Interviewer: This site asks a binder to cover aromatic and proline rings while satisfying the glutamines and backbone groups beside them. It belongs to a cyclophilin TM1367-like domain-containing protein from Hyphomicrobiales.

The target sequence is: MSTTVRITIGDTAIDAVCRDTPTARAVVEACPFTAEANVWGEEVFFSAPIDAGDEADQKQVVEPGEIAYWVQGGAIAIGFGPTPASTGDEIRLVAPTNIWADAVGDVRALKAAKAGDPVRVEAV

The starting nanobody is: QVQLVESGGGLVQAGGSLRLSCAASGATSSIVLTTWFRQAPGKEREFVAAVTWKDGVTTYLPSVKGRFTISRDNAKNTVYLQMSSLKPEDTAVYYCGGLAGRRFLYNVLRGYWGQGTQVTVSS

The predicted pose of the binder on its target:
């Protein structure tokens, strides 16, 4: 049975269906938690209070809808389009990340998010 | 606290090279990421390059990839930006920042940048 996590950033909510990964389990265990949004091009990221290690299948270039965790930065990242590091339309994060969930719906809704917006993450 | 100080800017001819330094002091063991940004007159500040401190992953602005190299010297707690094949378009004030623990060492919206270091590339 898969677990869904709701990530609310400002007025925008994204439901994320967890993959079967150590990072996903750690995120679910930490729920609910709050954070403050940061923006980097078409990417929103925020701190997560979890302790997860590097997974073997990390990605730096992600597909739309993949929800990432940057281990060294302790941050969940959601790319919805090009970042300052991107070539073309790729979604390139600053470092390789664990992919732990897949968004339900269109992550382009996060274009409305601004640096400093409140973030809430909760299991549903 | 971590403090970062930029140096190494100057005037250089197109095609030339410069090495910028970002020296860290204070609680340097907490540093996770060091980032270079630049700002040209009348333009927004833009990301140039980043390096993660533990595993050395580098990420670049595409227009500088292959010309600029970011690196870290562990013994000196210093991050370098080696700039080669410089173009007049690279003229800007260069700033360093990054992430220490969970606190960002810069805030573009709040203007927490230091003095930076001027790079001027003449044609």
């Amino acid at each position: 049975m898969s677990t869904t996590v709701r990530i609310t950033i400002g007025d925008t909510a994204i439901d994320a269906v967890c993959r079967d990964t150590p990072t996903a389990r750690a995120v679910v265990e930490a729920c609910p938690f709050t954070a403050e949004a940061n923006v980097w091009g078409e990417e929103v990221f925020f701190s997560a209070p979890i302790d997860a290690g590097d997974e073997a299948d990390q990605k730096q270039v992600v597909e739309p809808g993949e929800i990432a965790y940057w281990v060294q930065g302790g941050a969940i990242a959601i790319g919805f389009g090009p970042t300052p590091a991107s070539t073309g339309d790729e979604i390139r994060l600053v470092a390789p990340t664990n992919i732990w969930a897949d968004a339900v719906g269109d992550v382009r809704a996060l274009k409305a998010a601004k640096a400093g917006d409140p973030v809430r993450v909760e299991a549903v | 606290q971590v403090q970062l100080v930029e140096s190494g800017g100057g005037l250089v001819q197109a095609g030339g090279s410069l090495r910028l330094s970002c020296a860290a002091s204070g609680a340097t063991s907490s540093i996770v990421l060091t980032t270079w940004f630049r700002q040209a007159p009348g333009k927004e500040r833009e990301f140039v390059a980043a390096v993660t401190w533990k595993d050395g992953v580098t990420t670049y602005l595409p227009s500088v990839k292959g010309r600029f190299t970011i690196s870290r010297d562990n013994a000196k707690n210093t991050v370098y930006l080696q700039m080669s094949s410089l173009k007049p378009e690279d003229t800007a004030v260069y700033y360093c920042g990054g992430l220490a623990g969970r606190r960002f060492l810069y805030n573009v919206l709040r203007g927490y940048w230091g003095q930076g270091t001027q790079v001027t590339v003449s044609s």

How should I read the comparisons?

Designer: Every structure and outcome here is computed by a model, not measured in an assay. Each variant is made from and compared with the baseline, the best design so far. Numbering runs sequentially along each chain, without an antibody scheme.

Interviewer: Binder Thr59, in CDR2, hydrogen-bonds to target Gln60 and the Val94 backbone, while Arg110, in CDR3, has no steady partner. Assuming the T59R, R110Y variant were built, would it beat the baseline?

Designer: Probably not; it would fall far short. No reliable pose emerges. Arginine may be too long to keep threonine's hydrogen bonds, though either replacement could be responsible.

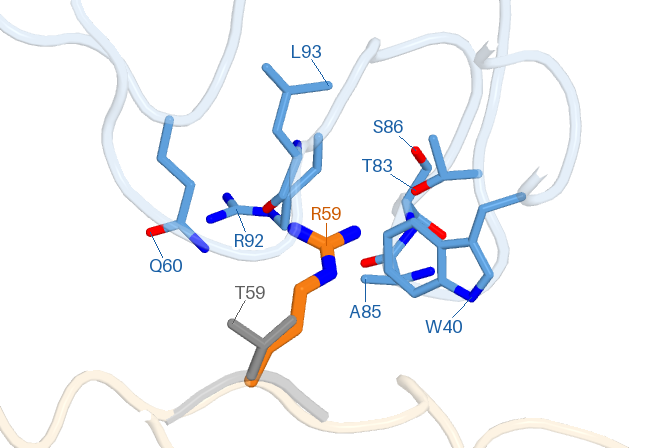
T59R laid onto the earlier pose, with the old side chain gray, the new one orange, and target residues including Trp40, Gln60 and Arg92 blue. The close-ups each come from a single predicted structure, whose polar contacts are dashed; some don't hold up in repeat predictions, and the text doesn't count them.

Interviewer: Binder Val57, in CDR2, rests against target Pro96, and Leu109, in CDR3, makes no consistent contact. What's the likely effect of V57Y with L109F?

Designer: Likely a gain in binding, and both carry forward. Tyr57 hydrogen-bonds to target Gln60 and lies across Gln60, Ala95 and Pro96. Phe109 still lacks a steady partner, so the tyrosine's reach is a plausible explanation, though it isn't isolated.

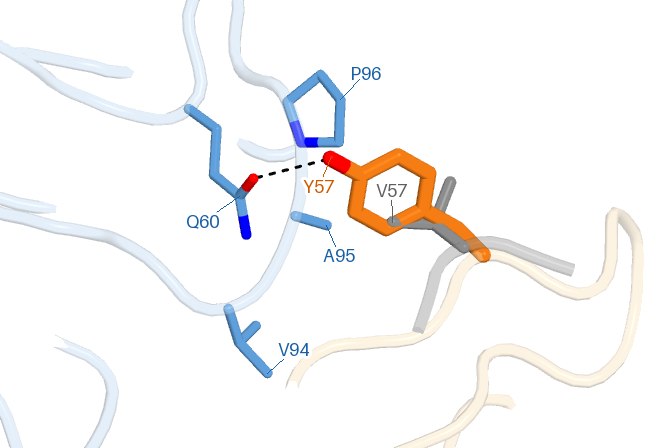
V57Y beside target Gln60, Val94, Ala95 and Pro96.

Interviewer: In CDR2, Asp55 hydrogen-bonds to target Gln72. In CDR3, Arg102 bonds to target Ser47 and the backbones of Ala48, Ile50 and Gly74. How does binding shift, if at all, with D55T and R102K?

Designer: It shifts downward in the prediction. Thr55 touches target Gln72 without the hydrogen bond, and Lys102 only grazes Ser47, Gly73 and Gly74. Lost polar bonds at either position may explain it.

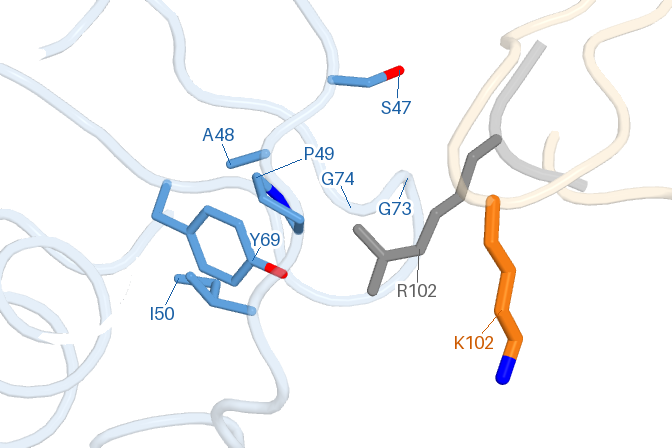
R102K near target Ser47, Ala48, Ile50 and Gly74.

Interviewer: Binder Tyr57 spans target Gln60, Ala95 and Pro96. In CDR3, Leu99 meets target Trp70, Phe104 covers Asn38, Phe45 and Ala75, and Arg110 brushes Ala115. How should the Y57K, L99T, F104Y, R110Q variant be ranked?

Designer: Far below the baseline in predicted binding, with no dependable pose. Several nonpolar contacts may suffer together, but I can't single out one replacement.

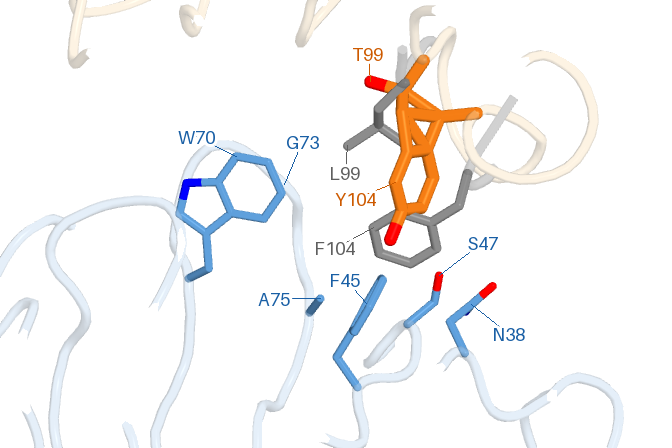
F104Y and L99T laid onto the earlier pose, near target Asn38, Phe45 and Trp70.

Interviewer: Thr52, in CDR2, skims target Gln72. In CDR3, Phe104 covers the target's Phe45 patch, while Gly101 and Tyr106 have no steady contacts. Is binding lost with T52V, G101R, F104V and Y106I?

Designer: No, a gain is predicted, and all four enter the baseline. Val52 sits against target Trp70 and Gln72, Arg101 hydrogen-bonds to the target's Gly73 backbone, and Ile106 meets its Ala35. Val104 disengages, the pose shifts, and binder Leu99 reaches target Phe45. The benefit may come from the rearrangement as a whole.

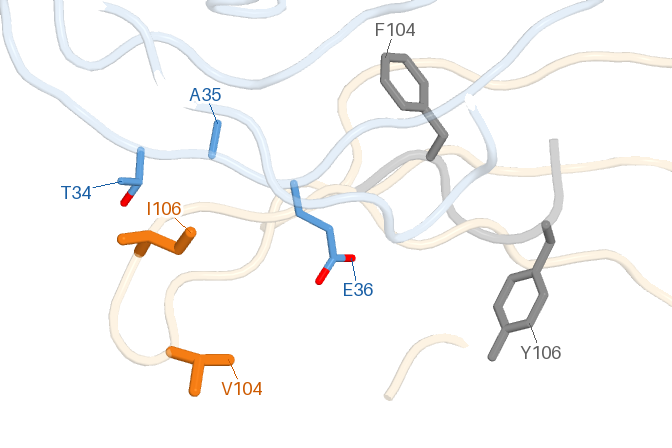
F104V and Y106I near target Thr34, Ala35 and Glu36, with the old binder laid onto the new pose.

Interviewer: Val32, in CDR1, leans on target Trp70, and Val108, in CDR3, on target Glu36. Would a variant with V32R and V108I beat the baseline?

Designer: Probably not; it would trail by a wide margin, and its placement is uncertain. A long, charged arginine may fit poorly where valine meets the tryptophan, although V108I could contribute.

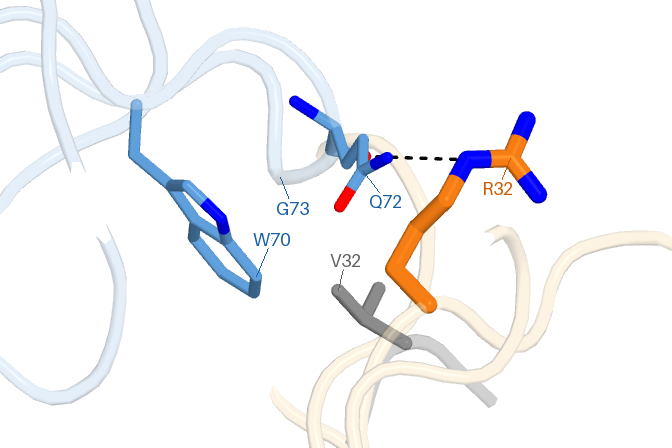
V32R beside target Trp70, Gln72 and Gly73.

Interviewer: Binder Tyr57 still bonds to target Gln60 and covers Ala95 and Pro96. What's the likely effect of Y57D alone?

Designer: Likely a large loss in binding, with no convincing pose. I infer that a short, charged aspartate cannot replace a ring that covers nonpolar surface while delivering a hydrogen bond.

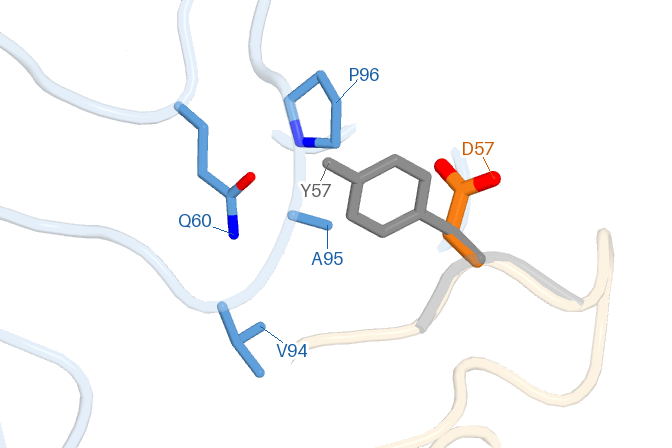
Y57D laid onto the earlier pose, near target Gln60, Ala95 and Pro96.

Interviewer: In the current pose, binder Phe109 nestles among target Asn38, Phe45, Phe46, Ser47 and Ala75. Can you tell me how binding shifts, if at all, with F109T?

Designer: Predicted binding shifts sharply downward, and no pose can be trusted. Phe109 has taken over the patch that binder Phe104 once covered, and threonine is probably too small and polar to fill it.

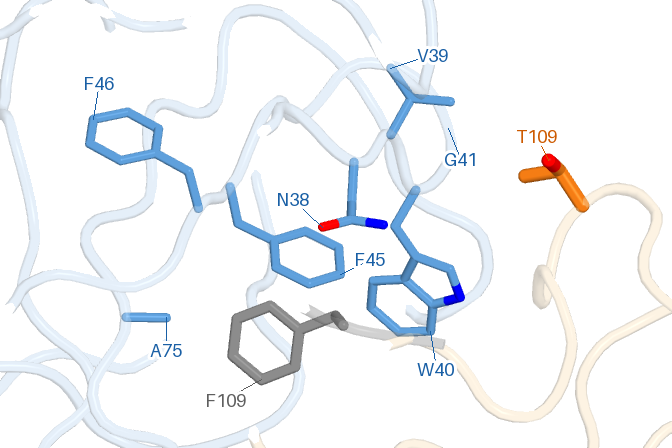
F109T laid onto the earlier pose, near target Asn38, Phe45, Phe46 and Ala75.

Interviewer: Binder Arg101 bonds to the target's Gly73 backbone, and binder Ile106 touches its Ala35. Where should R101T with I106T rank?

Designer: Below the baseline, as modelled. Thr101 has no steady contact, Thr106 merely brushes target Ser47, and a salt bridge from binder Arg110 to target Glu36 disappears. Together, the threonines may loosen CDR3's hold.

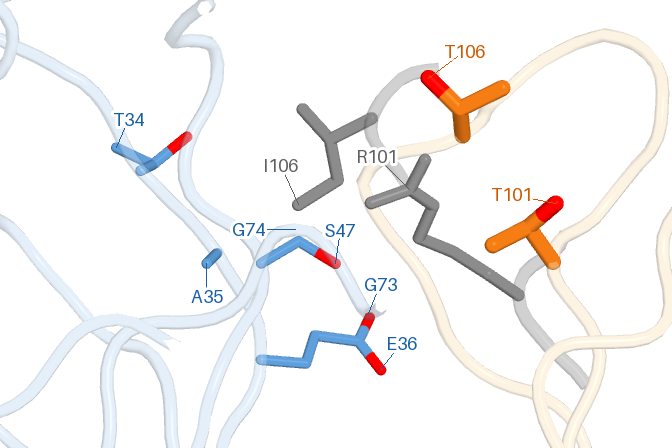
R101T and I106T near target Ala35, Glu36, Ser47 and Gly73.

Interviewer: Binder Tyr57 covers the target's Pro96 patch, and binder Phe109 its Phe45 patch. Is binding lost with Y57L and F109W?

Designer: Yes, predicted binding declines steeply, leaving no credible pose. Leucine lacks tyrosine's hydroxyl and tryptophan may be too bulky. Either could matter, but hydrophobicity alone seems insufficient.

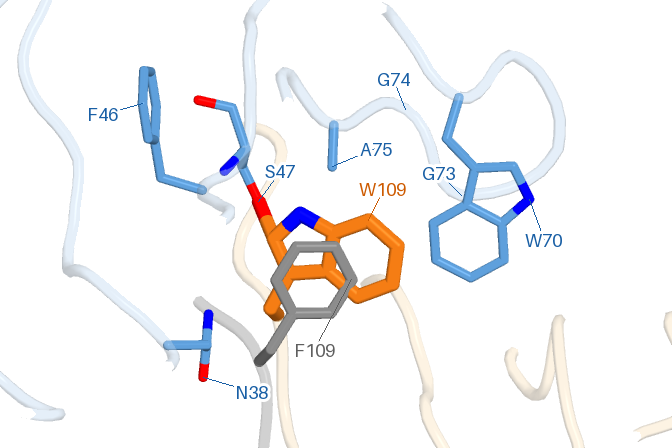
F109W among target Asn38, Phe46, Trp70 and Ala75.

Interviewer: Asn107, in CDR3, grazes target Ser47, which binder Phe109 also contacts within its patch. If the N107I, F109H variant were built, would it beat the baseline?

Designer: Probably not; it would fall far short. Neither new side chain holds a steady contact. The pose shifts, separating binder Val52 from target Trp70 and binder Leu99 from target Phe45. Perhaps the more polar histidine cannot anchor the loop, but this pair alone can't establish that.

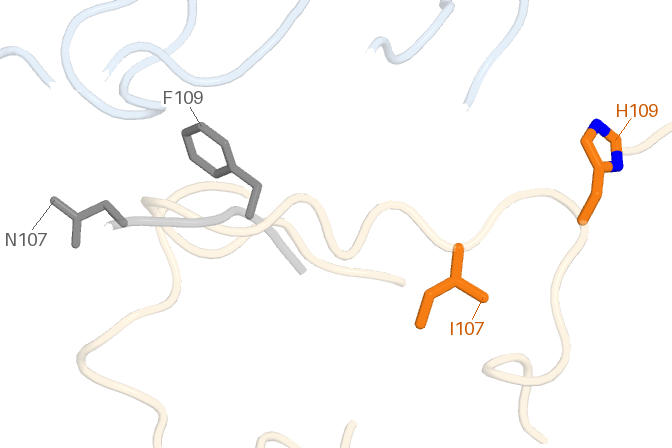
F109H and N107I with the old binder laid onto the new pose, and no target residue close enough to draw.

Interviewer: Starting again from that light contact between binder Asn107 and target Ser47, what's the likely effect of N107I alone?

Designer: Likely a gain in binding, so it joins the baseline. Ile107 settles against target Ser47, and binder Leu99 picks up target Trp70, suggesting a snugger loop. This also points to F109H as the cause of the preceding loss.

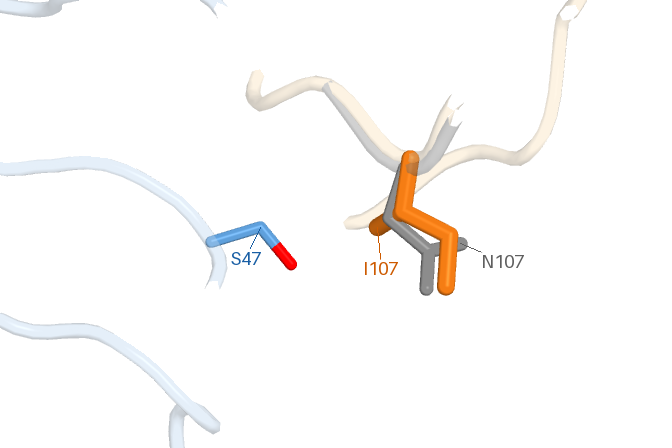
N107I beside target Ser47.

Interviewer: Binder Val52 contacts target Trp70 and Gln72, and binder Phe109 keeps its place by target Phe45. How should V52L with F109Y be ranked?

Designer: Far below the baseline in the prediction. Leu52 trades target Trp70 for Ala95. Tyr109 hydrogen-bonds to the target's Gly73 and Gly74 backbones but leaves its Phe46 and Ala75. The new bonds apparently don't repay the altered packing at one or both positions.

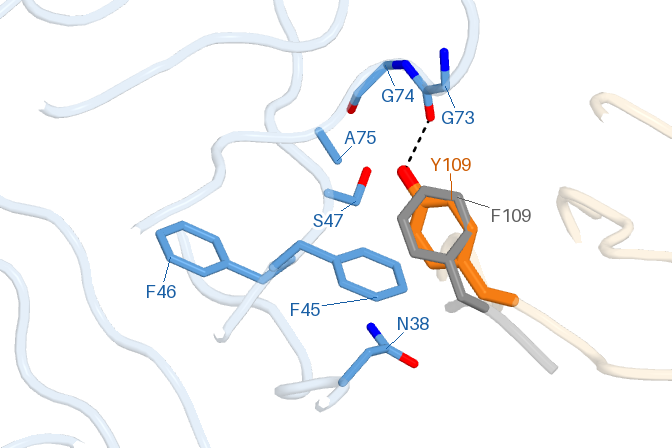
F109Y among target Phe45, Phe46, Gly73, Gly74 and Ala75.

Interviewer: Binder Arg101 hydrogen-bonds to the backbone of target Gly73. Is binding lost with R101Y?

Designer: Yes, it is expected to decline. Tyr101 bonds to the same backbone, so the contacts don't explain the loss. Arginine's charge or flexibility may matter.

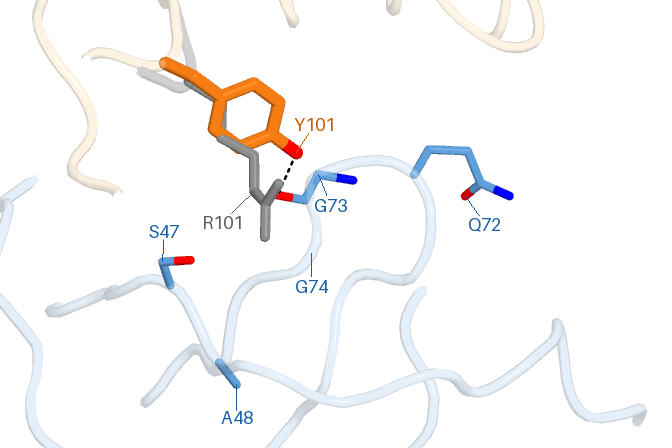
R101Y near target Gln72, Gly73 and Gly74.

Interviewer: Binder Val52 adjoins target Trp70 and Gln72, while binder Tyr57 engages target Gln60, Ala95 and Pro96. How does binding shift, if at all, with V52M and Y57G?

Designer: Computed binding shifts far downward. Met52 touches target Trp70 and Val94, but Gly57 holds nothing steadily. Binder Phe37 also loses target Pro84, and binder Phe109 loses target Phe46. Removing the tyrosine ring is a likely cause, though methionine may share the blame.

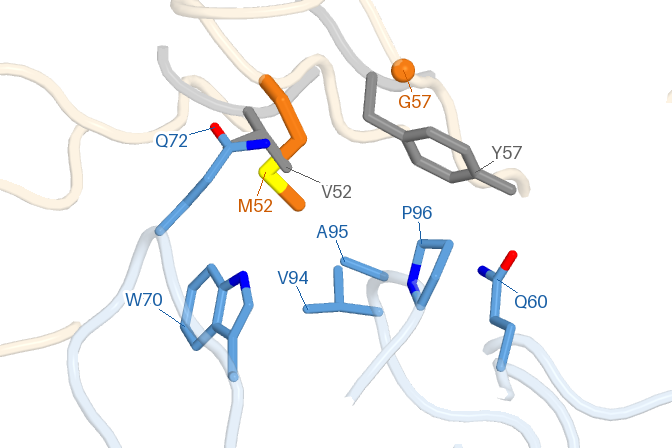
V52M and Y57G near target Gln60, Trp70, Val94 and Pro96.

Interviewer: Binder Val32 rests on target Trp70, and binder Asp55 against target Gln72. Assuming the V32H, D55Y variant were built, would it beat the baseline?

Designer: Probably not; it would be much weaker, with no well-defined pose. Either larger ring might crowd this part of the target.

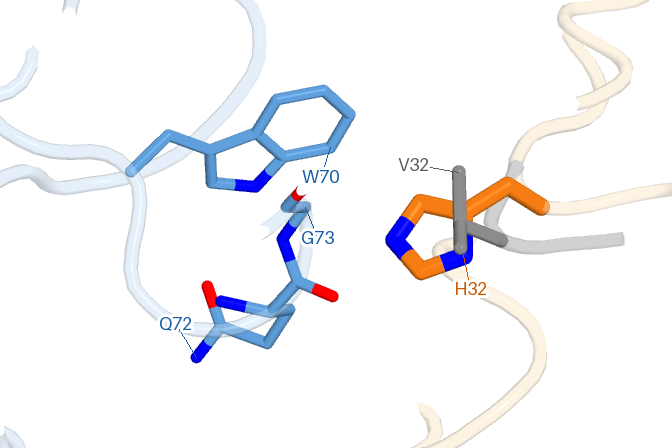
V32H beside target Trp70, Gln72 and Gly73.

Interviewer: Which design is best overall?

Designer: The one carrying T52V, V57Y, G101R, F104V, Y106I, N107I and L109F. Its predicted binding is far better than the starting design's, and its interface is modelled with confidence.

Its sequence is: QVQLVESGGGLVQAGGSLRLSCAASGATSSIVLTTWFRQAPGKEREFVAAVVWKDGYTTYLPSVKGRFTISRDNAKNTVYLQMSSLKPEDTAVYYCGGLARRRVLIIVFRGYWGQGTQVTVSS

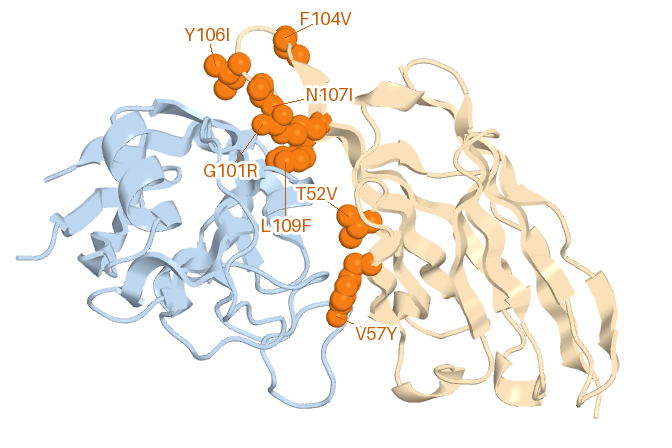
The whole final complex, with the target pale blue, the binder pale orange, and side chains that differ from the start as orange spheres.

Interviewer: What does this target want from a binder?

Designer: The predictions favor two aromatic anchors: binder Tyr57 across target Gln60, Ala95 and Pro96, and binder Phe109 in the patch around target Phe45. Single replacements support both, along with isoleucine at binder position 107, against target Ser47, and arginine at 101, by the target's Gly73 backbone.

With less certainty, because those replacements come in groups, they favor keeping the binder compact around target Trp70 and Gln72, with Val32, Val52 and Asp55. The same caution applies to keeping binder Thr59 for hydrogen bonds, and Leu99 and Ile106 for nonpolar contact.

They disfavor small polar residues at either anchor, and every variant with another ring in place of Phe109 fares far worse, even one that adds hydrogen bonds.